# Antibody replacements against a ubiquitin-like domain-containing protein

The target is a ubiquitin-like domain-containing protein from Euteleostomi: MQITLKTLQQQTFKIDIDAEETVKALKEKIENEKGKESFPVAGQKLIYAGKILNDDTALKEYKIDEKNFVVVMVAKRFSYPSPSFPLFLLKKLTGSPLLG

Starting antibody Fv, with heavy chain (HC) and light chain (LC) each numbered sequentially: VH: EVQLQQSGAELVRPGASVKLSCTASGFTYTHTFSHWVKQRPEQGLEWIGRISLRTGDVRYAPKFQDKATITADTSSNTAYLQLSSLTSEDTAVYYCTRRDSFKPEEGDYWGQGTTLTVSS VL: DIQMTQTTSSLSASLGDRVTISCRASQDVSKYLNWYQQKPDGTVKLLIYYASRLVSGVPSRFSGSGSGTDYSLTISNLEQEDIATYFCQQTDSYPYTFGGGTKLEIK

Backbone model:
């Protein structure tokens, strides 16, 4: 299937992917083609027909018409690790405490 | 270039089992679906099922649910079709196919087919 | 199961002709429709995916069209190498079913 993605800035691009693949795989292909800085997998939200697409669901289940757009939103990613990252490693990477 | 080499022709007796293989040469794809298709002259082409090489998920046509077992060994880049309780209805040519899910515009790759003959 | 019907089982045409092969699904398949070519030696190739998308390397004289339940493959400028049996296949819903095929011969 060929999916036309549209950003909030009204930019469009096309991704061709097997419809049996999951939404997560689509996000990975978007990152591969458009770059991790602009489209990191973890920050992507894909919206079609008013629904946020679930990572583990096959693309074909959403019945995406190729004439329509899938909206891609990218949440701003922070430079620091997730809350599960050990605090001593964070201090080591930054050279200062980063709590809060 | 991806090439699919299927195992050789099989002549087996009714009631037996057989395991057909399909080995891809080239490099390993993590975003690959492998399908099996049965062809008989009067019945045409029948989709048996497929396996995702990325996730291991397997789907079967209902007709083959109790007949076929699809597996894969990613380390040898080989997909398998096991057929059990063979009857004359299982006499056919069996094709394996592979598709890179990230490159649908490249189409799919088909093996040369394996002829299975079930004869008493 | 979705039944795929190719009402024409055999078709004869002359070199250079335009031929159209029809395929009908028993329900809407939302353009999840493939066209396959099987040569007399048994070699199988995907020509068209998603109803109208040409596979890389397939000659542009092949084209696909249709939506809903009605689909077609058109071959323009028929060539000798186009002698084959042509199958449609739906990939909308499991099990993925094939049409009965249309055998194309050059007269």
């Amino acid at each position: 299937m060929q999916i036309t993605l549209k950003t909030l800035q009204q930019q469009t691009f096309k991704i061709d992917i097997d419809a049996e693949e999951t939404v997560k795989a689509l996000k990975e292909k978007i990152e591969n083609e458009k770059g991790k800085e602009s489209f990191p997998v973890a920050g992507q939200k894909l919206i079609y027909a008013g629904k946020i697409l679930n990572d583990d669901t096959a693309l074909k289940e959403y019945k995406i018409d190729e004439k329509n757009f899938v909206v891609v939103m990218v949440a701003k990613r922070f430079s620091y690790p997730s809350p599960s990252f050990p605090l001593f490693l964070l201090k080591k990477l930054t050279g200062s405490p980063l709590l809060g | 270039e991806v090439q699919l080499q299927q195992s050789g022709a099989e002549l087996v007796r009714p009631g037996a089992s057989v395991k057909l293989s399909c080995t891809a040469s080239g490099f390993t794809y993590t975003h690959t679906f492998s399908h099996w298709v049965k062809q008989r002259p009067e019945q045409g082409l029948e989709w048996i099922g497929r396996i995702s090489l990325r996730t291991g998920d397997v789907r079967y046509a209902p007709k083959f649910q109790d007949k076929a077992t699809i597996t894969a060994d990613t380390s040898s880049n080989t997909a398998y079709l096991q057929l059990s309780s063979l009857t004359s209805e299982d006499t056919a040519v069996y094709y394996c196919t592979r598709r890179d899910s990230f490159k649908p515009e490249e189409g799919d790759y088909w093996g040369q087919g394996t002829t299975l003959t079930v004869s008493s | 199961d979705i039944q795929m019907t190719q009402t024409t089982s055999s078709l004869s045409a002359s070199l250079g002709d335009r031929v159209t092969i029809s395929c009908r699904a028993s329900q809407d398949v939302s353009k999840y429709l493939n066209w396959y070519q099987q040569k007399p030696d048994g070699t199988v190739k995907l020509l068209i995916y998603y109803a109208s998308r040409l596979v890389s390397g397939v000659p542009s004289r092949f084209s696909g069209s249709g939506s809903g339940t009605d689909y077609s493959l058109t071959i323009s400028n028929l060539e000798q190498e186009d002698i084959a049996t042509y199958f449609c296949q739906q990939t909308d819903s499991y099990p993925y079913t094939f049409g009965g095929g249309t055998k194309l011969e050059i007269k």

All structures and binding effects here are computed predictions, and none has been measured.

## 1. What do HC F33K and HC R54T do to the starting design?

Prediction: Binding is essentially unchanged, and the starting design remains the incumbent, the best so far. In CDR-H1, HC F33 rests against target E20 and E21; lysine keeps the E20 contact and forms a salt bridge with E21. In CDR-H2, threonine gives up the salt bridge from HC R54 to target E21 and its hydrogen bond to T22. One charge pair may stand in for the other. Elsewhere, LC Y32 and Y50 gain contacts with target K60 and M1 respectively, while LC Y94 stops packing against E20.

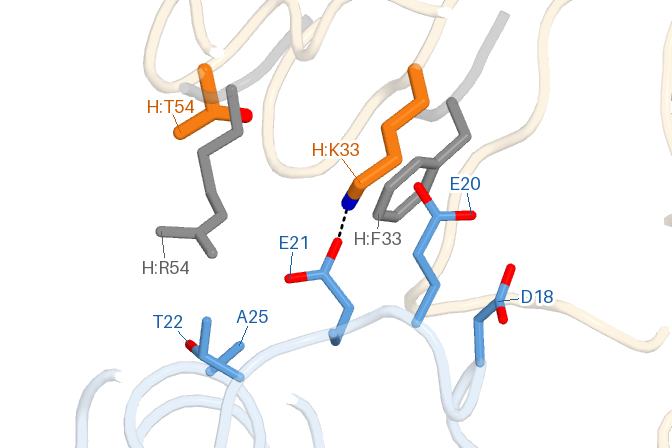
HC F33K and R54T near target E20, E21 and T22, with old side chains gray, new ones orange and target residues blue. Only one of the repeated predictions is pictured each time, with dashes for its possible hydrogen bonds; the text goes by what most predictions agree on, which may be fewer bonds.

## 2. How does the charge reversal HC E105K compare with the incumbent?

Prediction: It scores about level and is not kept. HC E105, in CDR-H3, sits close to the similarly negative target D16. Lysine removes that pairing but only grazes D16, which may be why the opposite charge brings no benefit.

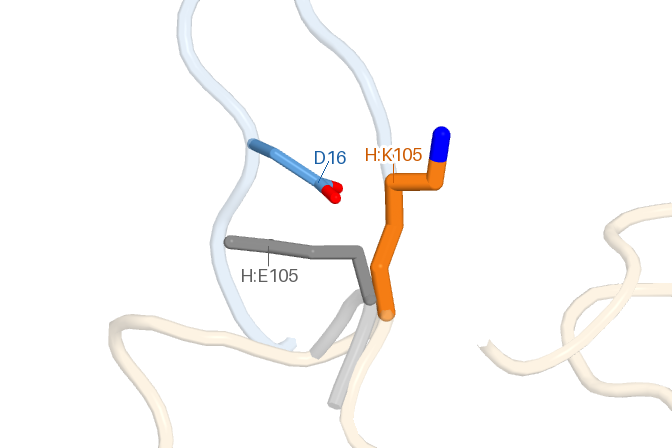
HC E105K beside target D16.

## 3. What happens when HC R54K, HC E105P and LC Y96F are combined?

Prediction: The modelled interaction gets weaker, so the incumbent stays. HC K54 pairs with target E28 in place of the arginine's partners, E21 and T22, and HC P105 packs against target D16. In CDR-L3, LC F96 still lies against target E20 but lacks the hydroxyl that bonded to E20 and K60. HC R50 also loses its salt bridge with E20, and LC Y94 its packing there. The thinner network around E20 is a plausible cause, though no single replacement can be blamed.

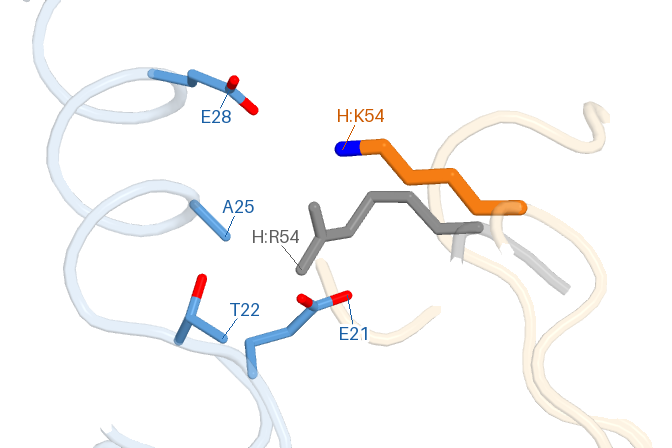
HC R54K with target E21, T22, A25 and E28.

## 4. What is the effect of HC R54H on its own?

Prediction: Binding is about the same, and the replacement is dropped. The shorter, mostly neutral histidine makes no lasting target contact, giving up the bonds to E21 and T22, while HC H31 comes to rest against target E21. The arginine's bonds therefore appear dispensable, despite the good charge match.

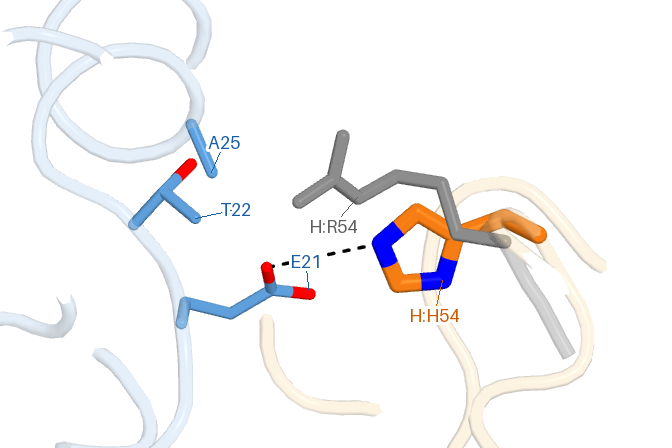
HC R54H near target E21, T22 and A25.

## 5. How does LC S30Y fare?

Prediction: This design is a better predicted binder and becomes the incumbent. LC S30, in CDR-L1, has no steady partner, whereas tyrosine reaches target K63, and nearby LC Y32 gains packing against target K60. Aromatic rings can lie along the hydrocarbon stem of a lysine, although these contacts need not be the source of the gain.

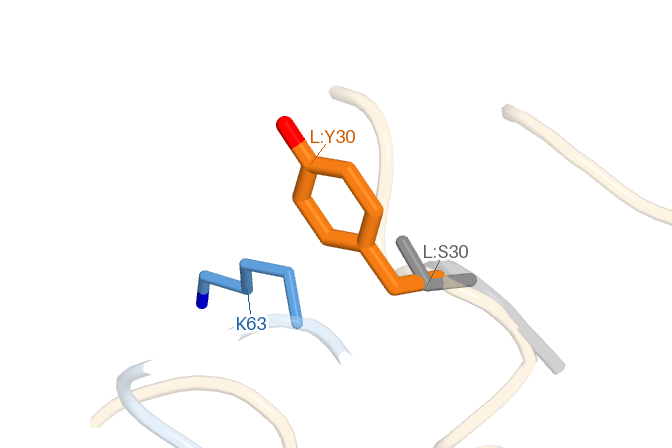
LC S30Y beside target K63.

## 6. What follows from LC Y30N at the same position?

Prediction: The design scores roughly level with the incumbent, which keeps its tyrosine. Asparagine makes no steady contact with target K63. LC Y32 also loses its packing against target K60, and LC D92 a salt bridge it has with K63 in the incumbent, while HC F33 gains contact with target D18. The contacts do not explain why these losses cost so little, and they suggest that a ring on K63 is not essential.

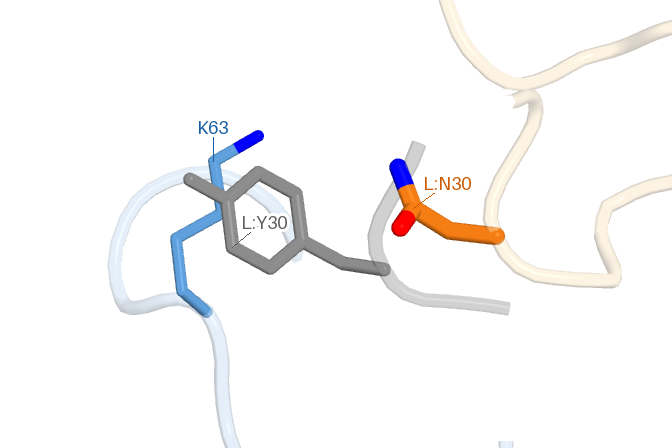
LC Y30N beside target K63.

## 7. And what about LC Y30W?

Prediction: The modelled interaction holds about steady, and tyrosine is again retained. Tryptophan lies against target K63 just as tyrosine does. This site seems to have room for the larger ring, but offers it no new partner.

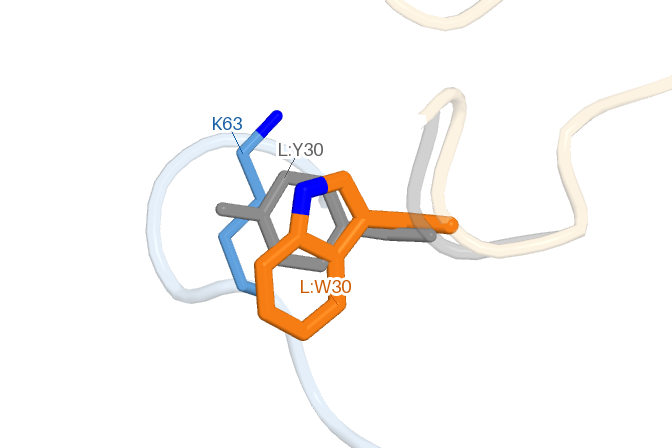
LC Y30W with target K63.

## 8. How do HC T32S and LC R53K perform as a pair?

Prediction: Binding is improved, and both replacements are carried forward. HC position 32, in CDR-H1, has no steady target contact as either threonine or serine. In CDR-L2, LC K53 preserves the arginine's salt bridge with target E66 but loses its hydrogen bond and packing with Q2. These contacts do not account for the gain, and neither replacement is tested alone.

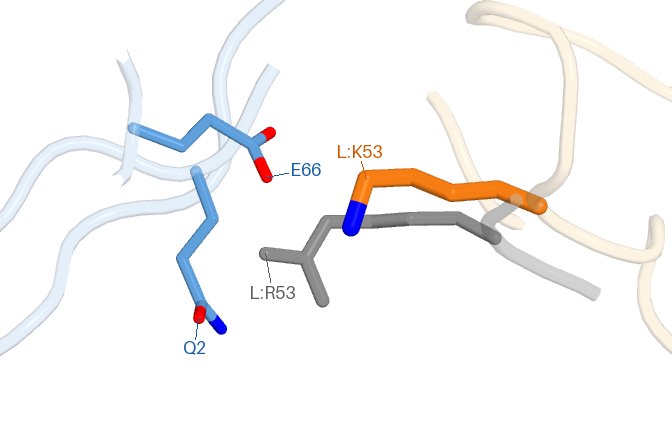
LC R53K with target Q2 and E66.

## 9. What does HC E105K do alongside LC V29I?

Prediction: Binding is effectively unchanged, so neither is adopted. HC K105 again removes the negative charge beside target D16 while hardly reaching that residue. LC V29I adds one carbon in CDR-L1, at a position that engages the target neither before nor after.

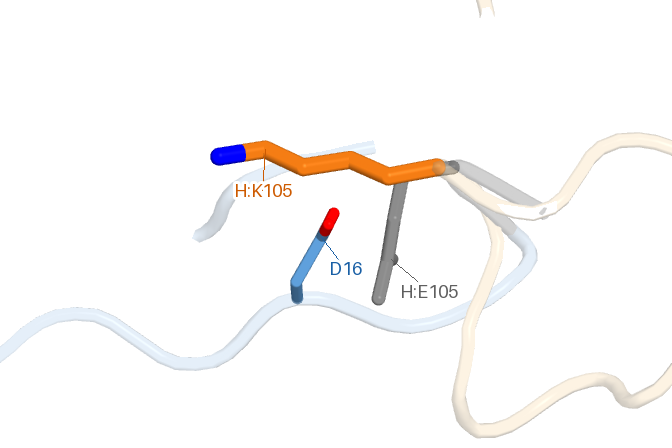
HC E105K near target D16.

## 10. What comes of HC L53H, HC V58I and HC E105K together?

Prediction: The design scores above the incumbent and takes its place, with all three replacements. HC positions 53 and 58, in CDR-H2, make no steady target contact in either form, and HC K105 only brushes target D16. Since HC E105K makes no difference alone in design 2, the CDR-H2 changes may contribute, perhaps by shaping their loop. The contacts leave the cause open.

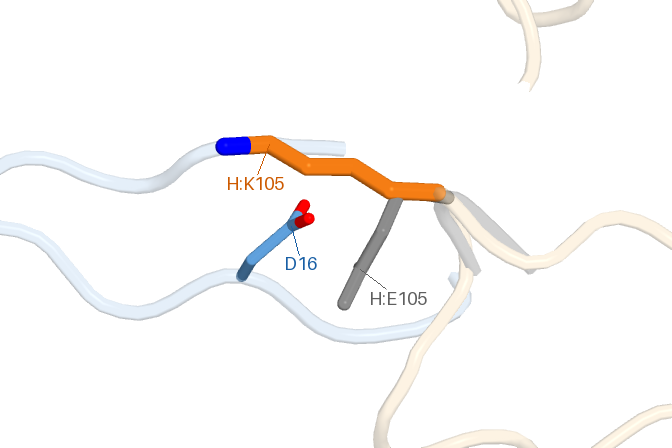
HC E105K next to target D16.

## 11. What is the outcome of HC S101K?

Prediction: It is expected to be a much weaker binder and is set aside. HC S101, in CDR-H3, forms a backbone-to-backbone hydrogen bond with target D18, another hydrogen bond with E21, and packs against both. With lysine, the complex cannot be modelled reliably, so its new contacts are unknown. A positive charge might seem suited to two acidic neighbours, but the long side chain probably does not fit where serine nestles.

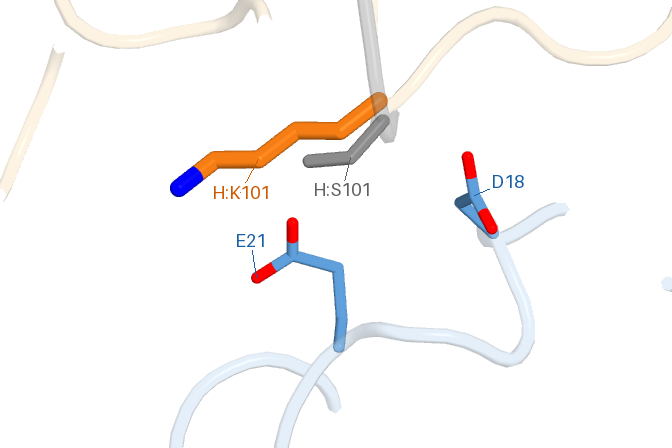
HC S101K with target D18 and E21.

## 12. How does the design with HC F102T and LC Y96G compare?

Prediction: It scores far below the incumbent, and neither replacement is kept. HC F102, in CDR-H3, packs against target I17 and the helix residues A25 and K29. Threonine retains the packing and backbone hydrogen bond with K29 but loses I17 and A25. LC G96 gives up all of the tyrosine's contacts with target E20 and K60. Stripping rings from two separate patches probably leaves both poorly filled, though their shares of the loss are unknown.

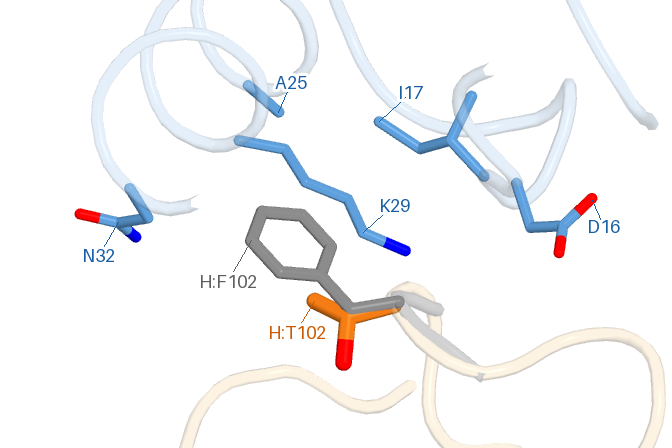
HC F102T among target residues including I17, A25 and K29.

## 13. What do HC H35L and HC R99G do together?

Prediction: Binding is greatly reduced, and the incumbent stands. HC H35, in CDR-H1, only skims target E20. HC R99, in CDR-H3, has a salt bridge with target D18 in the starting design but only marginal contact in the incumbent. No reliable binding arrangement emerges once both are replaced. Such light contacts do not explain the loss; one or both residues may support the binding loops, and glycine could loosen CDR-H3.

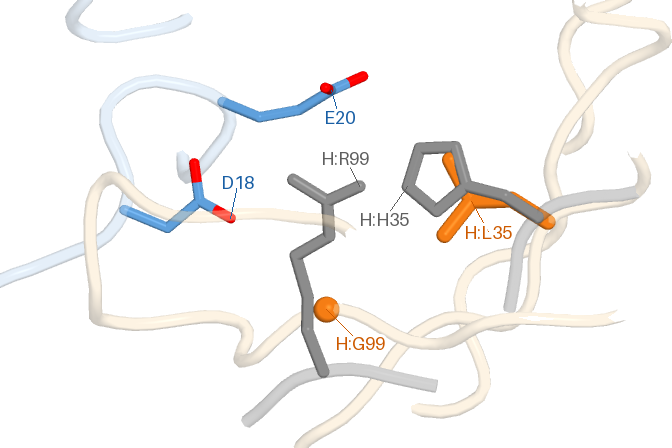
HC R99G and H35L near target D18 and E20, with the variant laid onto the earlier design's pose.

## 14. What happens with HC F33W?

Prediction: The design is a far poorer predicted binder, so phenylalanine stays. Tryptophan keeps the packing against target E20 and E21 and even adds a hydrogen bond to E21, so the contacts alone do not explain the result. The broad, rigid ring may crowd a site that accepts the flexible lysine of design 1.

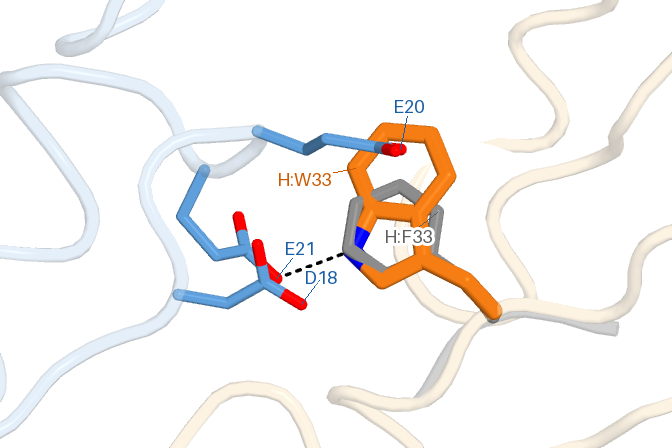
HC F33W with target D18, E20 and E21.

## 15. How do HC F33L, HC R99N and HC F102Y fare in combination?

Prediction: The modelled interaction gets much weaker, and the incumbent is retained. HC L33 keeps contact with target E20 but loses E21. HC N99 forms a hydrogen bond with target D18, which arginine scarcely reaches. HC Y102 holds on to target I17 and K29, including the backbone bond, but trades A25 for E21. Its hydroxyl may suit that largely nonpolar patch poorly, though any of the three replacements could be responsible.

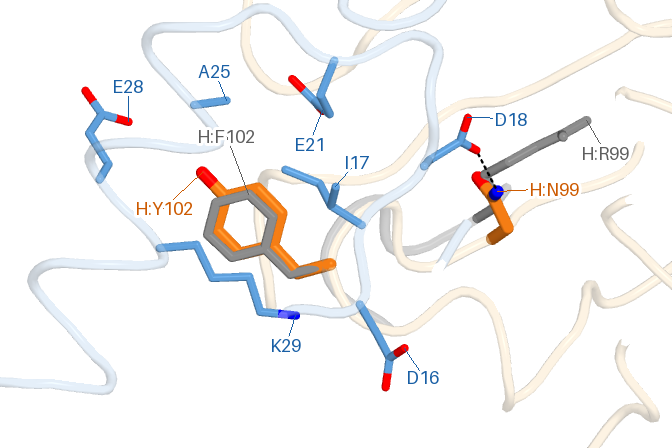
HC F102Y and R99N among target residues including I17, D18, E21, A25 and K29.

## Which design is best overall?

Design 10 is expected to be a much stronger binder than the starting antibody, and its interface is modelled with confidence. It carries HC T32S, L53H, V58I and E105K, together with LC S30Y and R53K.

Final sequence: VH: EVQLQQSGAELVRPGASVKLSCTASGFTYTHSFSHWVKQRPEQGLEWIGRISHRTGDIRYAPKFQDKATITADTSSNTAYLQLSSLTSEDTAVYYCTRRDSFKPKEGDYWGQGTTLTVSS VL: DIQMTQTTSSLSASLGDRVTISCRASQDVYKYLNWYQQKPDGTVKLLIYYASKLVSGVPSRFSGSGSGTDYSLTISNLEQEDIATYFCQQTDSYPYTFGGGTKLEIK

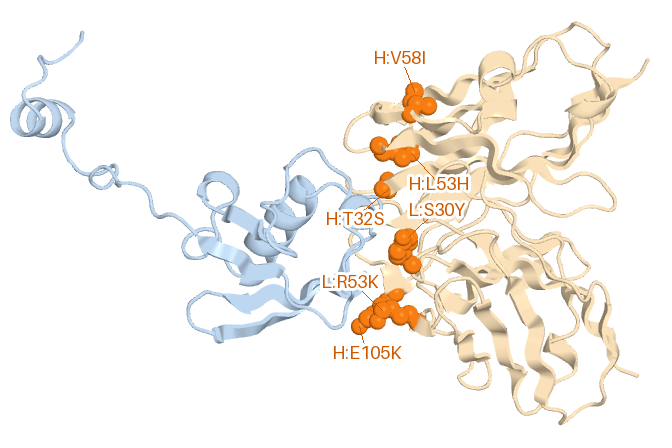
The whole final complex, with the target pale blue, the binder pale orange and side chains that differ from the start as orange spheres.

## What does this target want from a binder?

The predictions favor a close fit around the acidic target loop from D18 to E21. That means a small serine at HC 101, phenylalanine at HC 33, and polar partners for target E20 from HC R50, LC Y94 and LC Y96, the last also bonding to target K60. Next to this loop, they favor HC F102 across target I17, A25 and K29, with HC P104 against D16 and I17.

The edges are more forgiving. LC K53 supplies a positive partner for target E66, and LC D92 a negative one for K63. At LC 30, tyrosine is favored over serine, with tryptophan and asparagine about as good. HC 54 can do without its salt bridge, and HC 105 accepts either charge.

The clearest things to avoid are lysine at HC 101 and tryptophan at HC 33, each predicted to weaken binding sharply on its own. Replacing HC H35, HC R99, HC F102 or LC Y96 also looks risky, although that evidence comes only from combined replacements.